The binder covered a strand, the loops on either side of it and a neighbouring helix on a metallo-beta-lactamase domain-containing protein from Pseudomonadota.

Target: MFRNRIPFVGQADSGRWIQALDVLLKFDATTIVPGHGPLSGEARKDMQQTRDYLVYLRATMGEAARNLEPFEEAYQAADWSRFEKLPLFRVANRMNAYNTYLLMEHESK

Starting minibinder: GPDRRYTFDEIVERAAAVARDLRRRGEPRPVIVIFDGDGDDDAEARAEIELFRLSANRPPIIPVSFDPSGLARLRSFSRRLRRLLR

Folding the sequences together gives this model.
């Protein structure tokens, strides 16, 4: 989803997601017509915001996973101030971070 | 829960409406159109993107499918959009 909110990352491969966003960001688009929900009139802002969020999840949780830091300690230590005011942060962020921690742990093998 | 998913025909009509509006305004900006999985679904893990441009004088339409089987749908979308925007 390319909306002004925290996405649900779930079991997605965030590395491939970032690659797709990089391809799309090469276009000077203003509008996204999604498969459901409202149109985006701020395509670049919405895509960049999602990309920045995924990159931050991978950077913070990946460092923790590679260093064998427990998830809870890494989560509490991370600075979420860039994203905490976005809609859906409270309901989505912890699970997104945990799933990213597991993803990055798998990738580090 | 999530908003209702649009049908293929609904997405085509919405994209055509956006393209007409941008042309009317004199703002031929690209329009990204997403058919399946729009960032919050597991389909993003298998993202495939096909670029399609209708013409130099109309805003480019960038149909996107996160489903590996979406290529035929992207091509059908492009053909139908051309007919609608003639």

Binder I32 and I34 formed backbone hydrogen bonds with target T31, V33 and G35, while other binder side chains met the hydrophobic A20, L24 and F27 of the target helix. Structures and outcomes alike came from computational prediction, and nothing was measured at the bench. Every substitution was in the binder.

## Variant 1

The substitutions were P to M at position 30, I to V at 34 and E to A at 44. P30 had touched target D28 and A29, I34 had touched F2, and E44 had grazed M1 and W17. The variant was expected to be a weaker binder. V34 kept the backbone bonds and M30 added one to target T30, but binder I49 left target A20. No single cause was isolated.

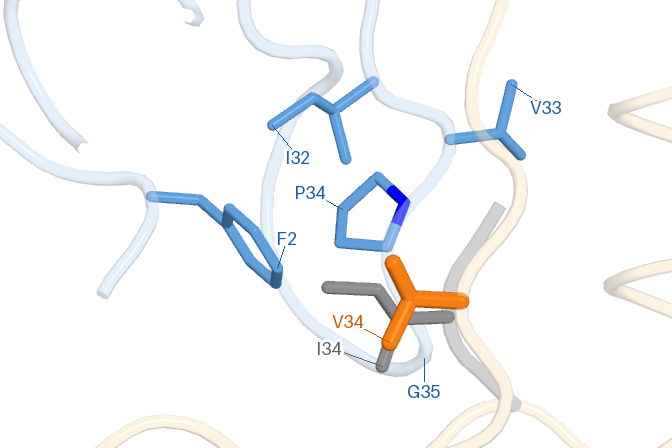
I to V at position 34 near target F2 and V33, with the old side chain gray, the new one orange and target residues blue. The close-ups each come from a single predicted structure, whose polar contacts are dashed; the text counts only contacts that most of the models share.

## Variant 2

I to V at position 62, against target F27, came with L to I at 74, which had no lasting contact. This was expected to be a stronger binder and became the running best. V62 still met F27 and I74 gained no steady partner, so the contacts left the gain unexplained.

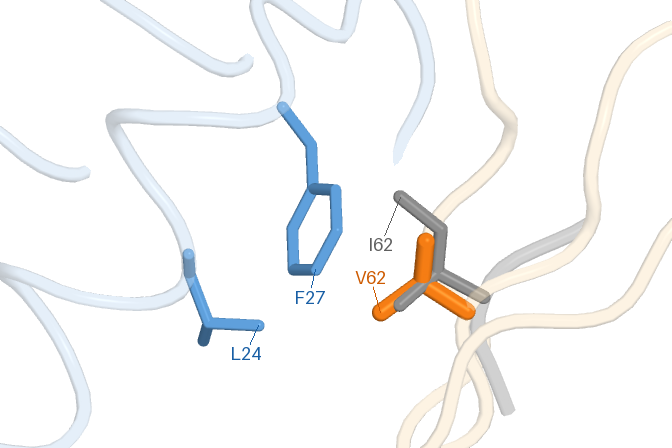
I to V at position 62 near target L24 and F27.

## Variant 3

L to I at position 54 and L to E at 71 replaced residues without stable target contacts. Weaker binding was predicted. Neither new side chain engaged the target, but binder P30 lost target F27, suggesting an indirect effect.

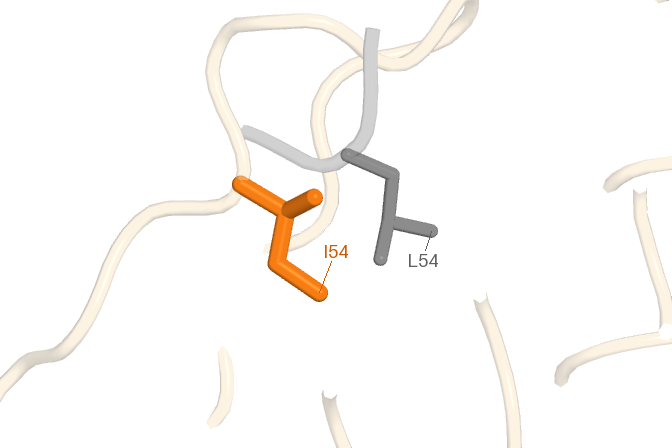
L to I at position 54, with no target residue close enough to draw.

## Variant 4

This combined I to V at position 11, L to E at 71 and A to I at 72. Only I11 had reached the target, brushing G35. The result was expected to be a weaker binder. E71 formed a salt bridge with target R16, and I72 met target F2, W17 and A20. However, binder I34 lost its backbone bond to target G35 and binder I49 lost helix contacts, which may have outweighed those additions.

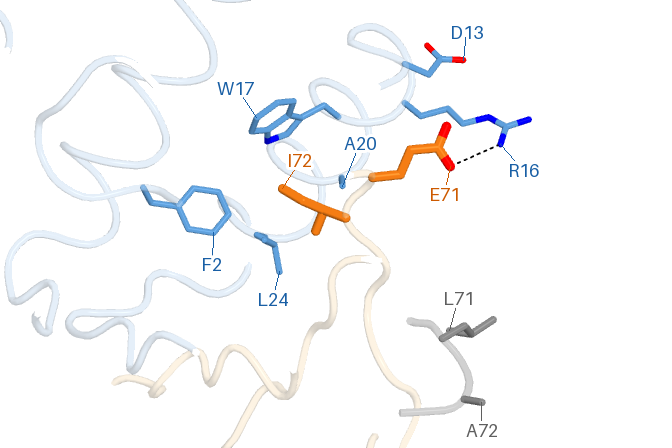
A to I at position 72 and L to E at 71 near target R16, W17 and A20, with the old binder laid onto the new pose.

## Variant 5

L to I at position 51 and V to L at 62 changed two residues resting on target F27. Predicted binding was about the same, and the running best stayed. Both replacements still met F27, which apparently tolerated these aliphatic shapes.

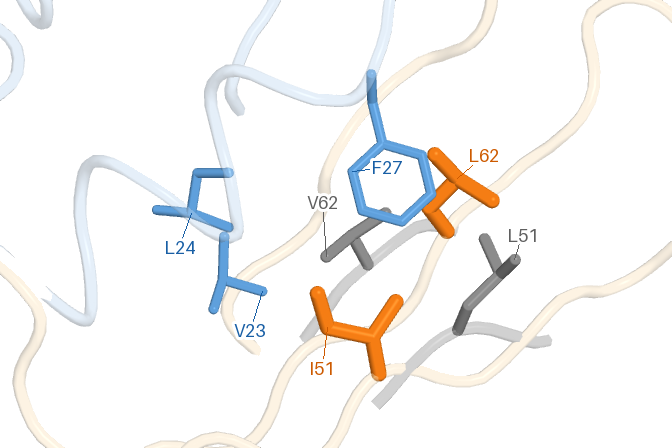
L to I at position 51 and V to L at 62 near target V23, L24 and F27.

## Variant 6

I to F at position 11 and E to A at 27 altered residues that had skimmed target G35 and T30, respectively. A far weaker binder was expected, and it could not be placed reliably. The aromatic ring may have been too bulky, though it was not tested alone.

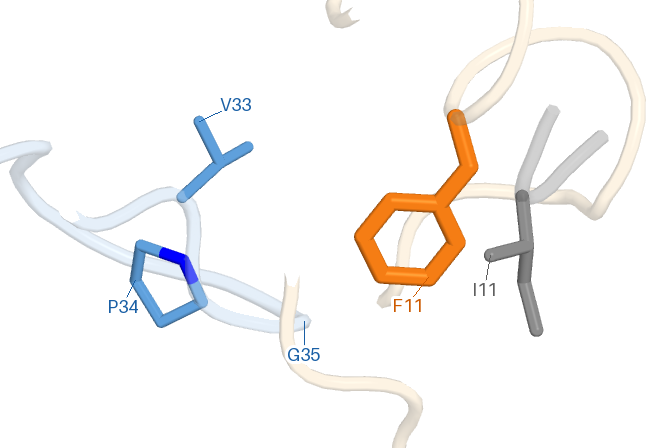
I to F at position 11 near target V33, P34 and G35.

## Variant 7

E to L at position 27 accompanied D to Y at 42. The old residues had lightly touched target T30 and Q11, respectively. Predicted binding fell sharply, and the arrangement of the complex was uncertain. Such faint original contacts did not explain the drop.

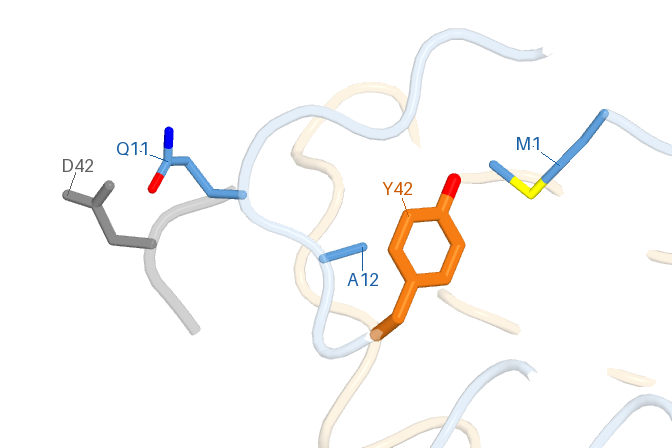
D to Y at position 42 near target Q11 and A12, with the variant laid onto the earlier pose.

## Variant 8

The substitutions were R to V at position 14, I to L at 34, A to L at 45 and I to M at 49. R14 had hydrogen-bonded to the backbone of target G37, and I34 had paired with the target strand. A45 had touched target D13, and I49 target V23 and L24. This was expected to be a much weaker binder. No dependable placement emerged. Losing arginine's hydrogen bond or isoleucine's strand-favoring branch could have contributed.

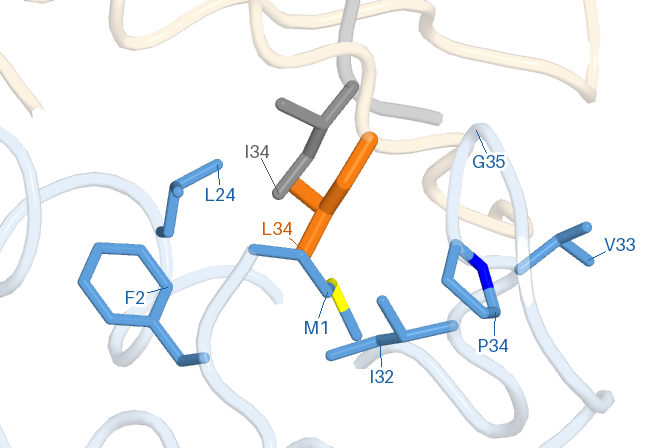
I to L at position 34 near target F2, I32, V33 and G35.

## Variant 9

I to V at position 11 and A to I at 72 returned, alongside F to E at 52 and R to Y at 58. Only I11 had made even light contact, with target G35. Expected to be a stronger binder, this became the running best. The binder shifted, I72 settled against target W17 and A20, and binder D3 formed a salt bridge with target R5. Covering that hydrophobic patch plausibly helped, although V11 and I72 had not sufficed in variant 4.

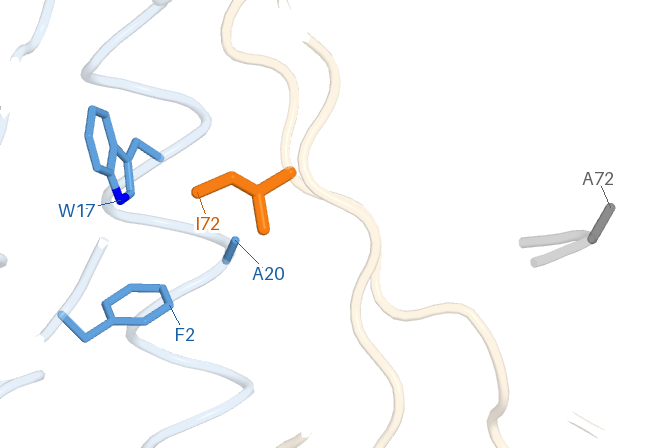
A to I at position 72 near target F2, W17 and A20, with the old binder laid onto the new pose.

## Variant 10

D to E at position 9, which lacked a target partner, came with L to E at 71, which now lay against target R16. The prediction was for a weaker binder. E71 again formed a salt bridge with R16, while binder I34 lost its bond to target G35 and binder D3 lost target R5. The new charge pair may have come at the expense of strand pairing.

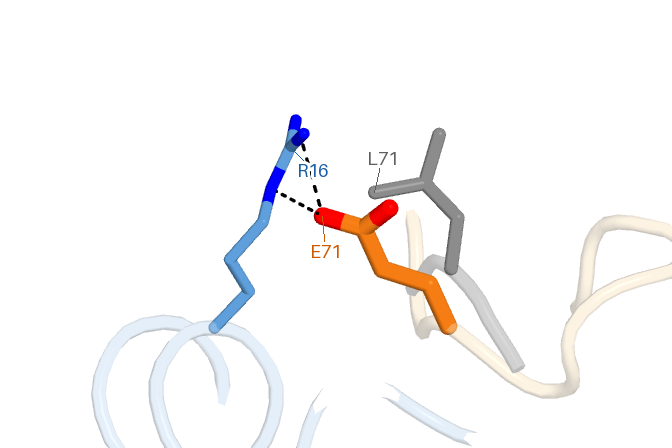
L to E at position 71 beside target R16.

## Variant 11

This carried T to S at position 7, P to A at 63 and V to A at 64. Only V64 had a steady partner, target L24. Expected binding was essentially unchanged, and the running best stood. A64 gave up that contact, suggesting it was dispensable.

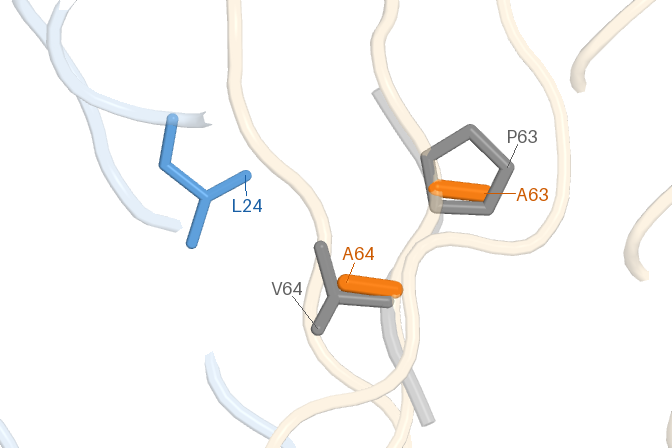
V to A at position 64 and P to A at 63 near target L24.

## Variant 12

The substitutions were F to Y at position 8, V to I at 62, L to E at 71 and F to T at 77. F8 had no regular contact, while the others had met target F27, R16 and, faintly, V23, respectively. The variant was expected to bind more weakly. I62 kept F27, E71 only grazed R16, and T77 lost contact. Every variant carrying E71 had fared worse, casting suspicion on it without isolating it.

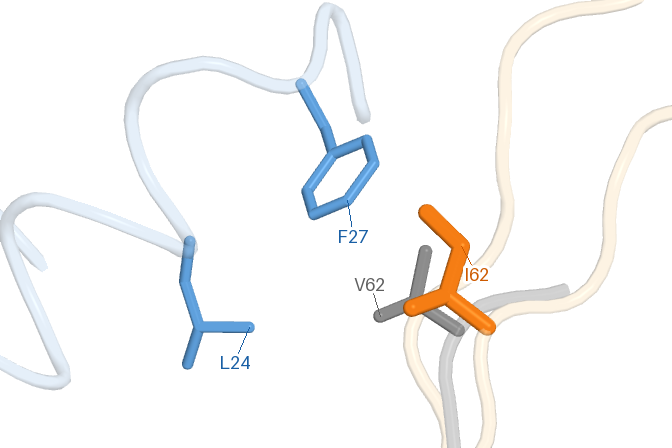
V to I at position 62 near target L24 and F27.

## Variant 13

L to F at position 22 joined P to N at 30, V to L at 64 and I to V at 72. L22 had brushed target T30 and T31, and P30 had touched target F27 and A29 while bonding to T30. V64 and I72 had rested on the target helix. A far weaker binder was predicted, with no trustworthy placement. Losing proline's rigidity just before the pairing strand was one possible cause.

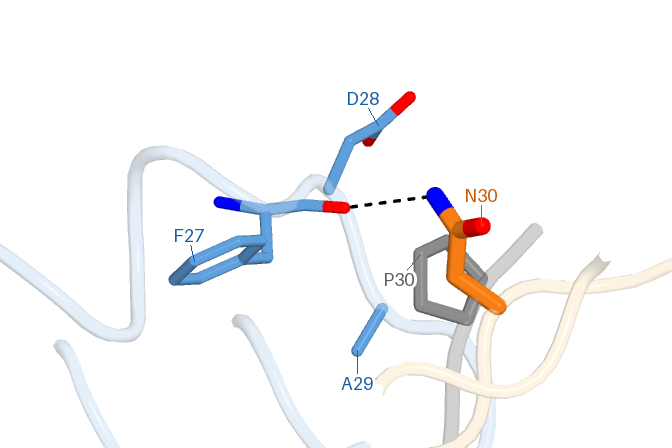
P to N at position 30 near target F27, D28 and A29.

## Variant 14

This combined D to E at position 42, L to I at 54 and V to A at 64. Only V64 had consistently touched the target, at L24. The variant was expected to be a stronger binder and became the running best. None of the new side chains held a contact, but binder D36 gained target H36. The benefit was probably indirect.

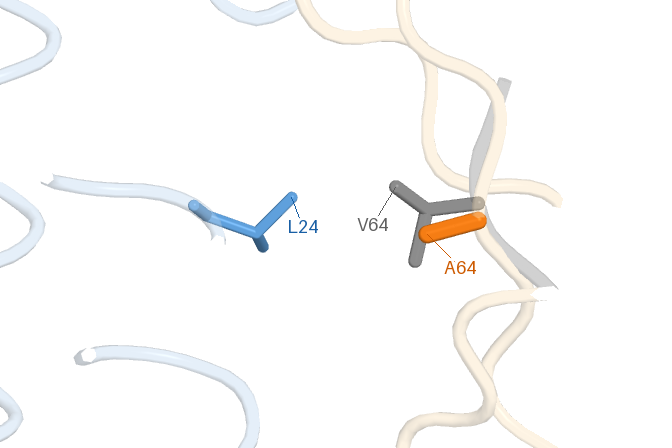
V to A at position 64 near target L24.

## Variant 15

The substitutions were D to E at position 9, F to E at 35, S to G at 76 and F to L at 77. Only F77 had engaged the target, at V23 and F27. Much weaker binding was expected. L77 scarcely reached F27, and binder D3 lost target R5, H36 and G37. Reduced helix coverage may have mattered, as may disruption of the binder's fold by E35 or G76.

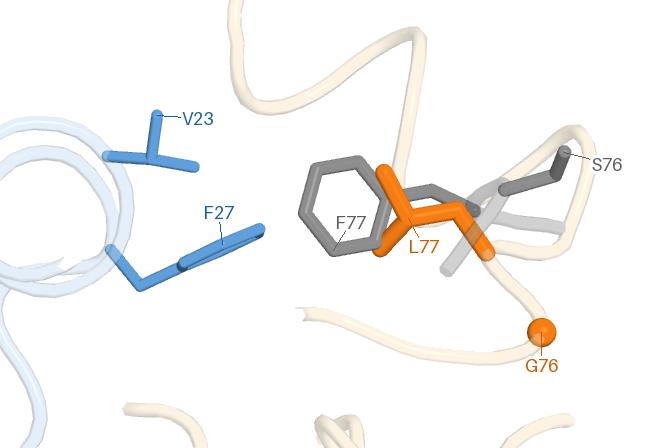
F to L at position 77 and S to G at 76 near target V23 and F27.

## Variant 16

R to H at position 29 came with V to K at 33, F to M at 66 and I to V at 72. R29 had touched target T30, and binder V33 target V33. F66 and I72 had shared target W17, with I72 also reaching A20. This was expected to be a far weaker binder, and its position was unresolved. A charge in the pairing strand or thinner packing around W17 could have been responsible.

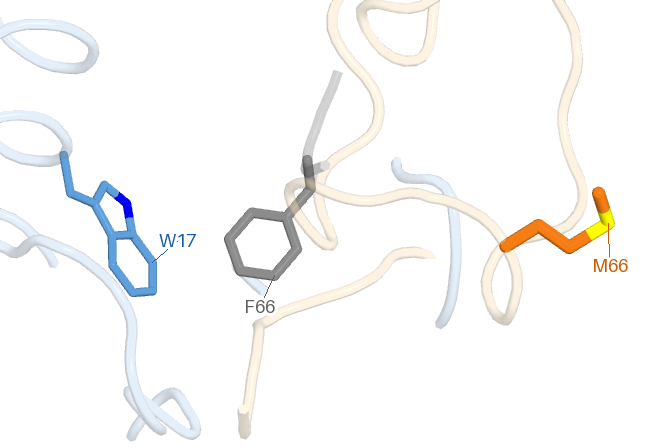
F to M at position 66 near target W17, with the variant laid onto the earlier pose.

## What the predictions favored

Variant 14 was the overall best and was expected to be a far stronger binder than the start. It carried the substitutions of variants 2, 9 and 14: V11, E42, E52, I54, Y58, V62, A64, I72 and I74.

Final design: GPDRRYTFDEVVERAAAVARDLRRRGEPRPVIVIFDGDGDDEAEARAEIELERISANYPPIVPASFDPSGLIRIRSFSRRLRRLLR

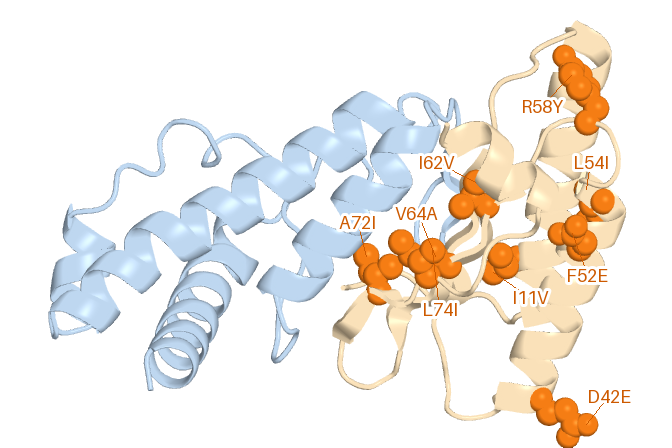
The final complex, with the target pale blue, the binder pale orange and side chains differing from the start as orange spheres.

The predictions favored a binder strand of branched hydrophobic residues at positions 31 to 34, preceded by proline and paired with the backbone of target T31, V33 and G35. Binder Y6, R14 and D36 hydrogen-bonded to the target loop from G35 to G37, and acidic D3 paired with target R5.

Along the target helix, they favored hydrophobic cover: binder L71 on target R16, F66 and I72 on W17, I74 on A20, V23 and L24, and V62, F77, L81, L84 and L85 around F27.

They disfavored variants with glutamate at binder position 71, even with a salt bridge, along with those that altered positions 27, 30, 33 or 34 or shrank I72 or F77. Because substitutions always came in groups, each of these preferences remained an inference.